Student: The target is a YwqK family toxin-antitoxin system antitoxin from Flavobacteriaceae, possibly just one domain of it: YFNGLEEGTTKKWYANKQLAEKRLYVDGKKEGIHKGWWENGNKKFEFAVSNDEYTNEFKEWNSNGLLVKHFHYKNGQENGSQKLFYENGKVKANYVIINGKRYGLLGTKNCKNVSDSIFNSK

The starting nanobody, numbered sequentially along its chain, is: QVQLQESGGGLVQPGGSLRLSCIASGRTSDILFMGWFRQVPGKERTFVSGIMSIEGSTYYVNSVKGRFTISRDRAKNTVYLQMNSLKPEDTAVYYCAALLKGSVDLYWGQGTQVTVSS

This is the structural model for those sequences.
């Protein structure tokens, strides 16, 4: 690293030689697409960063290859579609952020969450 | 992408009604949210009303609650804004907006002028 700052692409490995992480730094700040894998080689995370701030897509998977988080960011803040899933693949959260405001439902698609949307129609 | 076309604007007296329409075309199956924003000259666009595509929940800014109703026709990919009891302060250019899957920015129509004056 130059000038005591992290610079360029860094990689980390599991003991079994599986690539664990691949990250990019510019002037000591996170930049570009950062990726991680589980020891079995399945994807663990993938996200875009600019100047240490999340931007665009942020994804996480469990070790069985199931997507568990799919967020979007603009200038380090949540913006756009935000989804979370339980380990069994059921929806945990499904909302959108537009200009700092949340629209949609948190939690599963049970009757309680649907009823909350009816009360938002005032 | 998606293309949005507004219609239904015009001149109306205070207390009158208008119905705005917004027809979407293109990647309409990817739409997560559609809604209406309005803009007075010299100011930023502000939220008026919106509807979530999947569960159909509706949202309104406080100043229009009870007067405006958002609705949709899924078969026509169209969102409507029924505006009742219109006031001079509702005068603005009204924009249709949509948020698509995978996008962080809204897609916008060209706008339709609504003028409320005696």
């Amino acid at each position: 690293y130059f000038n005591g700052l992290e610079e360029g692409t860094t990689k980390k490995w599991y003991a079994n030689k599986q690539l664990a992480e691949k990250r990019l730094y510019v002037d000591g700040k996170k930049e570009g697409i950062h990726k991680g894998w589980w020891e079995n080689g399945n994807k663990k995370f993938e996200f875009a960063v600019s100047n240490d701030e999340y931007t665009n897509e942020f994804k996480e998977w469990n070790s069985n290859g199931l997507l568990v988080k799919h967020f979007h960011y603009k200038n380090g803040q949540e913006n756009g579609s935000q989804k979370l899933f339980y380990e069994n693949g059921k929806v945990k959260a499904n909302y959108v952020i537009i200009n700092g405001k949340r629209y949609g439902l948190l939690g599963t698609k049970n009757c309680k969450n649907v009823s909350d949307s009816i009360f938002n129609s005032k | 992408q998606v293309q949005l076309q507004e219609s239904g604007g015009g001149l109306v007296q205070p207390g009158g009604s208008l119905r705005l329409s917004c027809i979407a075309s293109g990647r309409t199956s990817d739409i997560l949210f559609m809604g209406w924003f309005r803009q007075v000259p010299g100011k930023e666009r502000t939220f008026v009303s919106g509807i979530m595509s999947i569960e159909g929940s509706t949202y309104y800014v406080n100043s229009v609650k009870g007067r405006f109703t958002i609705s949709r026709d899924r078969a026509k990919n169209t969102v409507y804004l029924q505006m009742n009891s219109l006031k001079p302060e509702d005068t603005a250019v009204y924009y249709c907006a949509a948020l698509l899957k995978g996008s962080v920015d809204l897609y916008w129509g060209q706008g339709t002028q609504v003028t409320v004056s005696s």

Tutor: Every structure and every effect on binding here is a computational prediction, not a measurement.

Student: The first trial makes Phe33→Leu in the binder's CDR1 and Val104→Gln in its CDR3. What happens?

Tutor: The pair is predicted to be damaging. Phe33 lies against the target's Val96, Ile98 and Tyr103, while Val104 only grazes the region around target His72. The variant has no reliable placement, so neither swap can be singled out. The starting design remains our point of comparison, the reference.

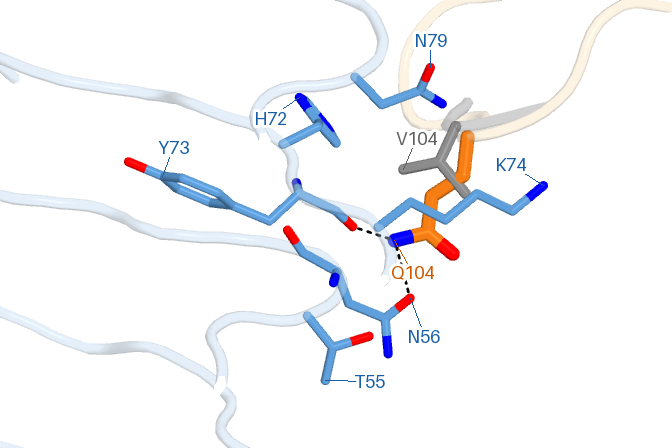
Val104→Gln near target Asn56, His72 and Asn79, with the old side chain gray, the new one orange and target residues blue. Here and below, any dashes link polar atoms that lie close in one sampled model; the text goes by what most predictions agree on, which may be fewer bonds.

Student: What about Phe33→Pro, Ser57→Lys, Leu99→Glu and Val104→Ile?

Tutor: This is expected to be a weaker binder, and its position is uncertain. Ser57 has no lasting contact to lose, but Leu99, like Phe33, rests on target Val96 and Ile98. Burying glutamate's charge there could be costly, as could trading an aromatic ring for proline.

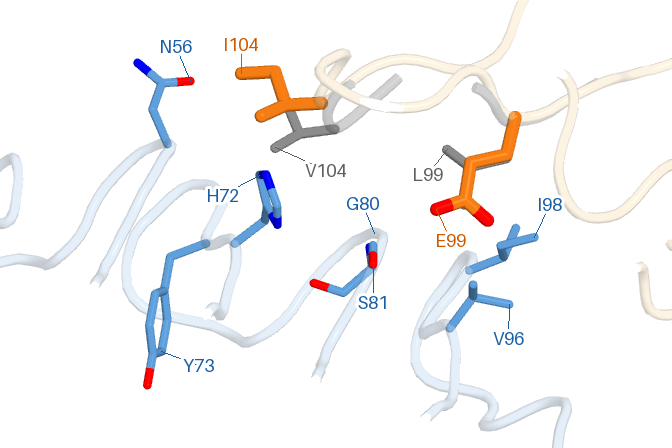
Leu99→Glu and Val104→Ile overlaid on the reference pose, near target His72, Val96 and Ile98.

Student: Next come Met52→Phe in CDR2 and Gly102→Asn in CDR3.

Tutor: Together they are expected to hurt. Met52 sits against the target's Val96, Tyr103 and Gly104, and Gly102 brushes its His72. With no dependable model of the new complex, the contacts don't explain the loss.

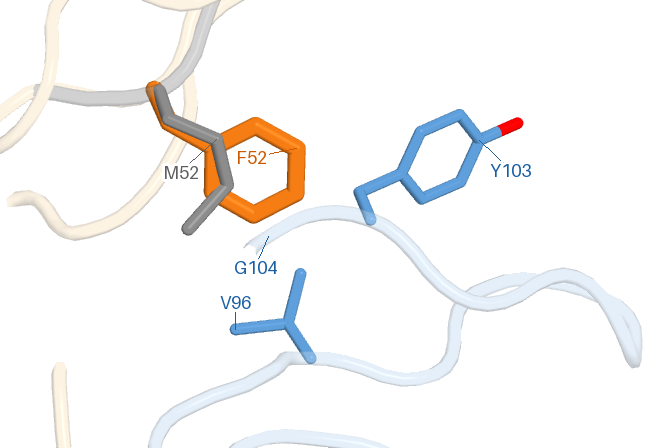
Met52→Phe overlaid on the reference pose, beside target Val96, Tyr103 and Gly104.

Student: How do Leu99→Ile and Asp105→Glu fare in CDR3?

Tutor: They are predicted to be damaging. Leu99 covers target Gly80, Val96 and Ile98, and Asp105 forms a salt bridge with target Lys74. The variant cannot be placed with confidence. Both swaps preserve chemical character, so branching or reach may be the problem.

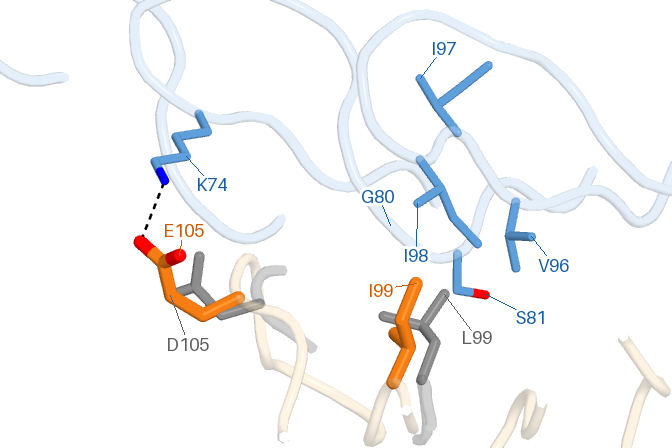
Leu99→Ile and Asp105→Glu near target Lys74, Val96 and Ile98.

Student: And Leu32→Trp, Ile54→Ala, Tyr59→Lys and Leu99→Met?

Tutor: The prediction is a weaker binder, with no trustworthy pose. Leu32 and Ile54 have little or no contact here, but Leu99 does, and CDR2's Tyr59 leans on target Tyr103 while hydrogen bonding to the backbone of target Gly104. Lysine would struggle to do both, though any of the swaps could contribute.

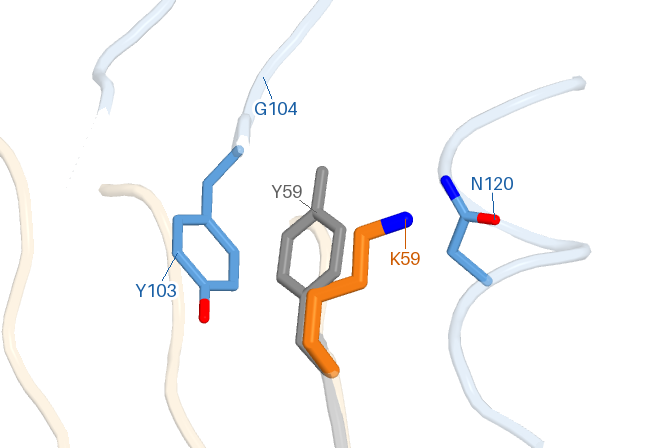
Tyr59→Lys overlaid on the reference pose, near target Tyr103 and Gly104.

Student: Suppose we make Phe33→Met and Val104→Ser.

Tutor: That is expected to hurt. Methionine replaces the ring lying on target Val96, Ile98 and Tyr103, and serine replaces a valine that hardly reaches the target. The pose is unresolved, leaving the cause open.

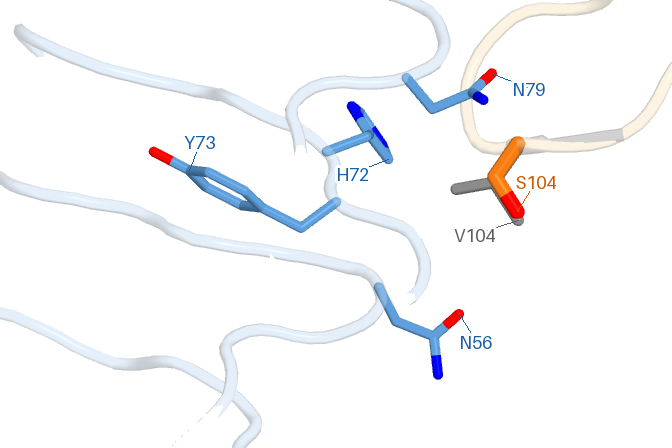
Val104→Ser overlaid on the reference pose, near target Asn56, His72, Tyr73 and Asn79.

Student: What if Gly102→Asn is paired with Val104→Gln?

Tutor: This pairing is predicted to be advantageous and becomes the reference. Where contact was faint, Asn102 now rests on target His70, and its backbone hydrogen bonds to target His72 and Ser81. Gln104 lies against target His72 and hydrogen bonds to the target's Asn56, Asn79 and Tyr73 backbone. Amides can both donate and accept hydrogen bonds, which plausibly suits this polar surface.

The binder also repositions. Its Asp105 loses the salt bridge, while the backbone of its Thr28, Ser29 and Ile31 bonds to Ser117 and Ile118 in the target's tail. Both swaps appeared earlier in losing combinations, so their partners evidently matter.

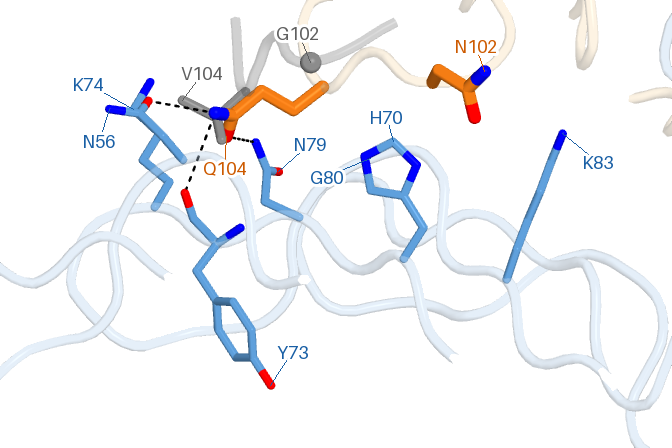
Val104→Gln and Gly102→Asn among target Asn56, His70, Tyr73, Asn79 and Lys83.

Student: From there, what do Ile51→Val, Glu55→Leu, Tyr59→Phe and Lys101→Arg do?

Tutor: They are expected to hurt badly, and no credible pose emerges. Ile51 skims target Ile118, and Lys101 meets target Asp116. Leucine cannot keep Glu55's salt bridge to target Lys112, and phenylalanine lacks the hydroxyl Tyr59 offers the backbone of target Gly104. Those are plausible costs, though neither is isolated.

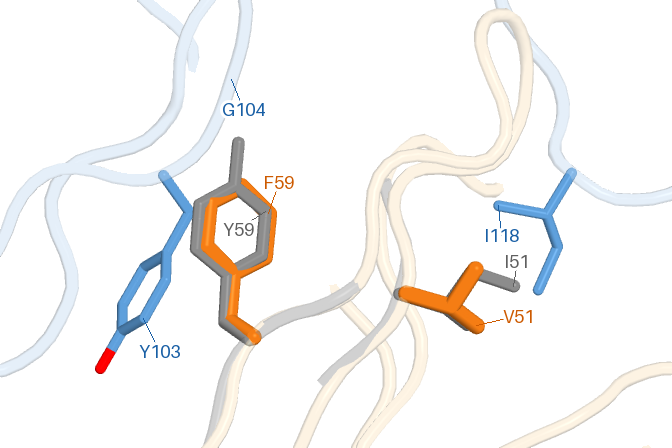
Tyr59→Phe and Ile51→Val overlaid on the reference pose, near target Tyr103, Gly104 and Ile118.

Student: What about Phe33→Ser alone?

Tutor: It is predicted to be severely damaging, leaving the binder without a settled position. Here the effect belongs to one swap. A small polar side chain presumably leaves the hydrophobic patch of target Val96, Ile98 and Tyr103 poorly covered.

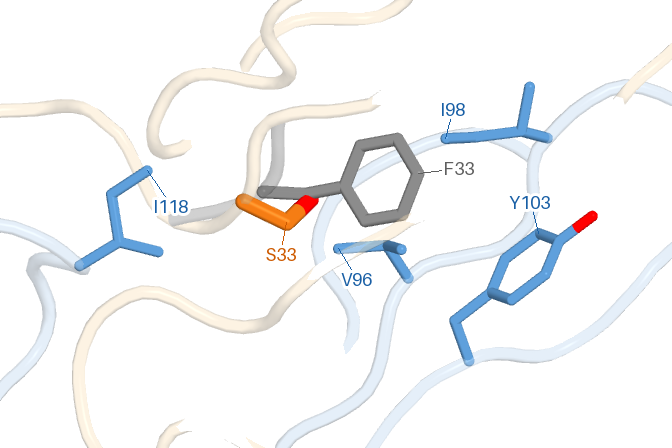
Phe33→Ser overlaid on the reference pose, facing target Val96, Ile98 and Tyr103.

Student: And Lys101→Gln alone, in CDR3?

Tutor: That is expected to help, and it enters the reference. Lysine lies against target Asp116, whereas glutamine only lightly meets target Ser81, Lys83 and Asp116. The binder's Leu99 also loses touch with target Ser81. These contacts don't explain the gain, though removing a positive charge near target Lys83 might.

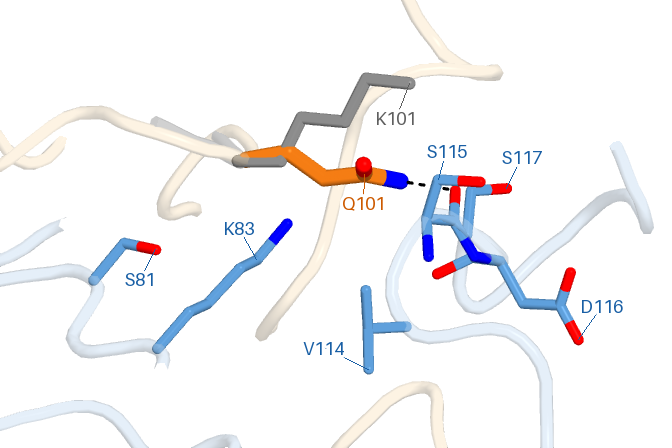
Lys101→Gln near target Ser81, Lys83 and Asp116.

Student: Next are Phe33→Leu, Met52→Phe, Leu100→Tyr and Leu106→Phe.

Tutor: This is expected to be a stronger binder, so all four carry forward as the reference. Phe52 keeps methionine's contacts and adds target Tyr95, while Leu33 only skims the hydrophobic patch. Phe106 stays on target Ile98, and Tyr100 has no persistent contact. Elsewhere, the binder's Ala24 reaches target Phe119 and its Phe47 reaches target Ile98, although some contacts go, including its Ser29 bond to target Ser117.

Leu33 and Phe52 each featured in an earlier loss. Perhaps the ring gained at 52 complements the one removed at 33, but no swap can take sole credit.

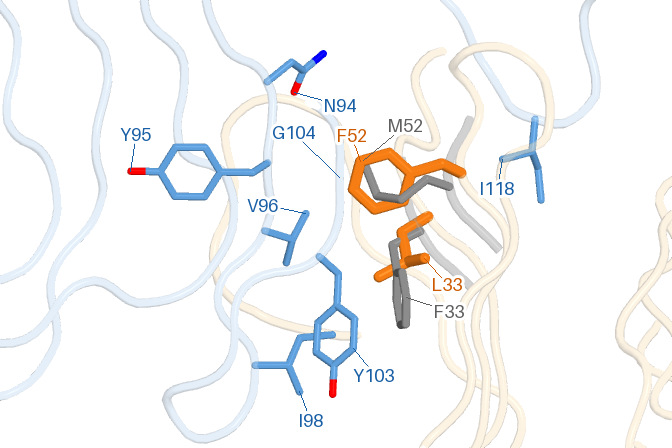
Met52→Phe and Phe33→Leu beside target Tyr95, Val96, Ile98 and Tyr103.

Student: How about Thr28→Met, Ser53→Met, Tyr59→Thr and Gln104→His?

Tutor: The set is predicted to be highly damaging, with no convincing placement. Thr28 and Ser53 contact the target's tail, Tyr59 holds target Tyr103 and Gly104, and Gln104 hydrogen bonds to target Tyr73 and Asn79. Disturbing these separate anchors together may be too much.

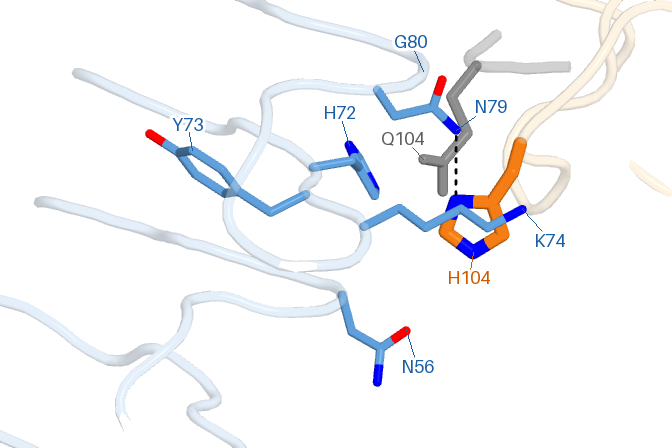
Gln104→His near target His72, Tyr73 and Asn79.

Student: What follows from Ile54→Asp and Gln104→Ser?

Tutor: A weaker binder is expected. In CDR2, Ile54 rests on target Asn94 and Leu105, but aspartate makes no stable contact. Ser104 still touches target His72, yet seems too short for glutamine's hydrogen bonds. The binder's Ile31 also loses contacts with the target's tail.

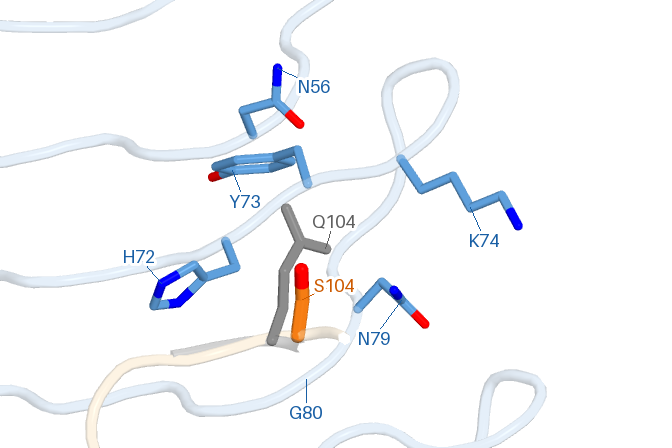
Gln104→Ser near target His72, Tyr73 and Asn79.

Student: And Thr28→Asn by itself, in CDR1?

Tutor: It is predicted to be tolerated, with no real change, so the reference keeps threonine. Both residues lie against target Phe119 and hydrogen bond to target Ser117. That bond uses the binder's backbone, which probably explains why either side chain serves.

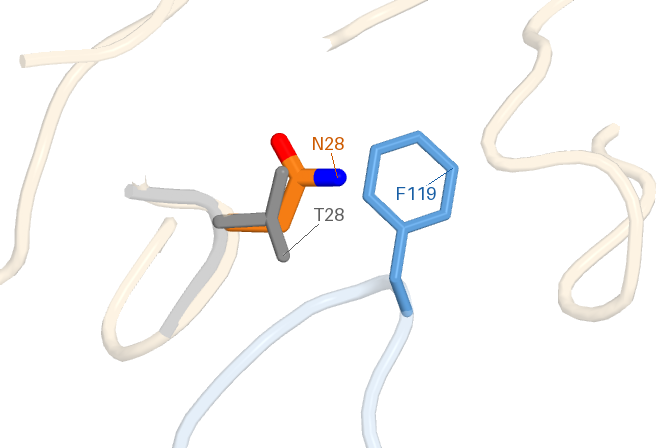
Thr28→Asn beside target Phe119.

Student: What about Leu32→His, Ser53→Lys, Ile54→Trp and Gln104→Leu?

Tutor: These are expected to hurt greatly. His32 trades contact with target Val96 for a hydrogen bond to target Asn94, Trp54 keeps isoleucine's partners, and Lys53 loses serine's contact with the tail. Leu104 touches target His72 and Asn79, but its side chain cannot hydrogen bond. The binder moves, and its Ala24, Thr28 and Ile31 lose tail contacts, so the cost may be spread widely.

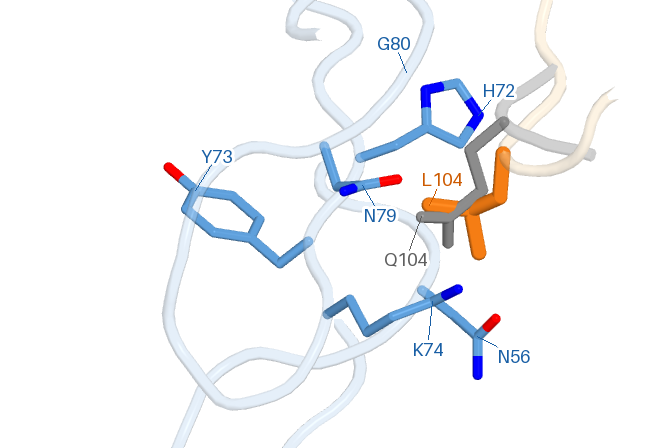
Gln104→Leu near target His72, Tyr73 and Asn79.

Student: What does Leu99→Val do on its own?

Tutor: It is predicted to be very damaging. Valine still touches target Val96, but the binder's Phe47 loses target Ile98. Its Gln104 gives up the existing hydrogen bonds to target Tyr73 and Asn79, gaining a backbone bond to Asn79 instead. Leucine's shape may help position CDR3, which would fit the losses in trials with glutamate, isoleucine and methionine here.

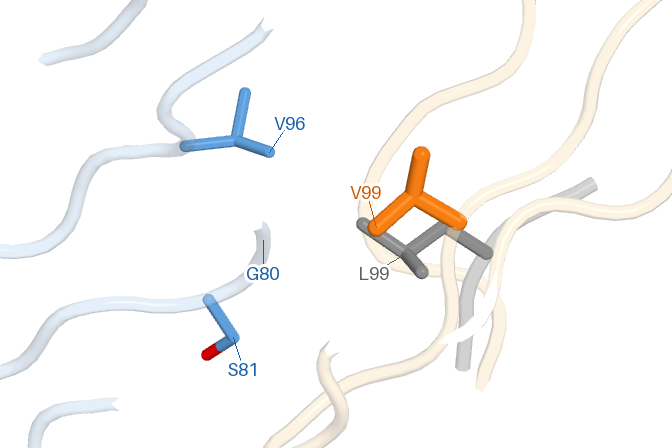
Leu99→Val near target Gly80, Ser81 and Val96.

Student: How do Glu55→Gly, Tyr100→Leu, Gln101→Lys and Asn102→Asp compare?

Tutor: They are expected to give a far weaker binder. Positions 55 and 100 have no regular contact before or after. In the current reference, Gln101 hydrogen bonds to target Lys83 and the backbone of target Asp116, and lysine loses both. Asp102 gains a salt bridge to target Lys83 but drops the backbone bond to target Ser81. The binder also shifts and loses tail contacts, so the new charge pair apparently cannot compensate.

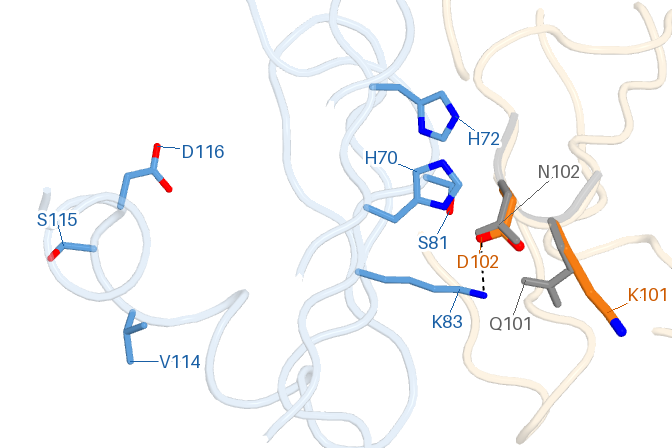
Asn102→Asp and Gln101→Lys near target His70, Ser81, Lys83 and Asp116.

Student: And Leu32→Asn, Ser53→Gly, Glu55→Gly and Asn102→Gly?

Tutor: The combination is predicted to be strongly damaging. Asn32 exchanges target Val96 for a bond to target Asn94, Gly53 scarcely reaches the tail, and position 55 stays out of contact. Gly102 keeps the backbone bonds but loses target His70 and Lys83. The binder's Leu99 gains target Gly80, while its Arg74 loses target Phe119. Added glycines may also loosen the loops.

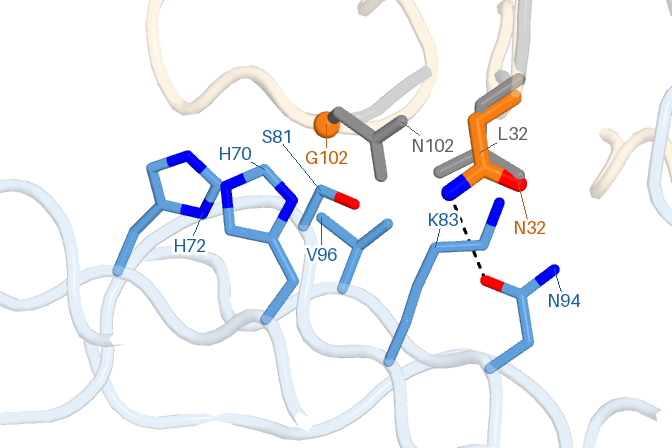
Asn102→Gly and Leu32→Asn near target His70, Lys83, Asn94 and Val96.

Student: Which design comes out best overall?

Tutor: The one carrying Phe33→Leu, Met52→Phe, Leu100→Tyr, Lys101→Gln, Gly102→Asn, Val104→Gln and Leu106→Phe. It is expected to be a far stronger binder than the start, though its modelled interface is only moderately confident: QVQLQESGGGLVQPGGSLRLSCIASGRTSDILLMGWFRQVPGKERTFVSGIFSIEGSTYYVNSVKGRFTISRDRAKNTVYLQMNSLKPEDTAVYYCAALYQNSQDFYWGQGTQVTVSS

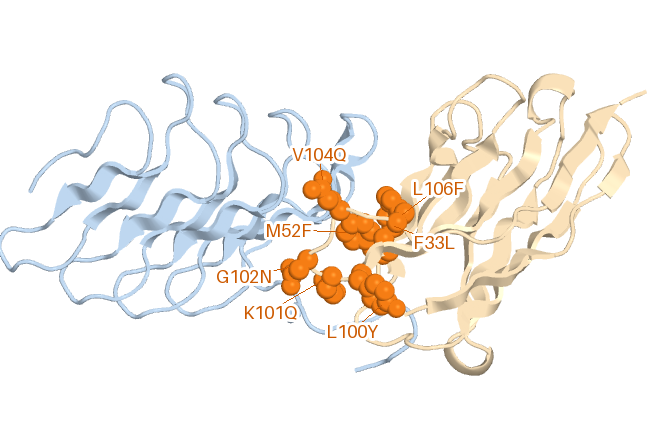
The final complex, with the target pale blue, the binder pale orange and side chains that differ from the start as orange spheres.

Student: So what does this target want from a binder?

Tutor: The predictions favor hydrophobic cover over the target's Val96, Ile98 and Tyr103, supplied by the binder's Leu32, Phe37, Phe47, Phe52, Leu99 and Phe106. Beside that patch, they favor Tyr59, with its ring and hydrogen bond, and a nonpolar residue such as Ile54 against target Leu105.

Along the polar stretch formed by target His70, His72, Asn79, Ser81 and Lys83, they favor neutral amides at binder positions 101, 102 and 104. They also favor keeping the CDR1 backbone bonded to target Ser117 and Ile118, with nearby framework residues around target Phe119. Binder position 28 accepts threonine or asparagine.

They disfavor serine at binder position 33, valine at 99 and lysine at 101. Less certainly, because other swaps came along, they disfavor replacing the binder's Ser53, Tyr59, Asn102 or Gln104.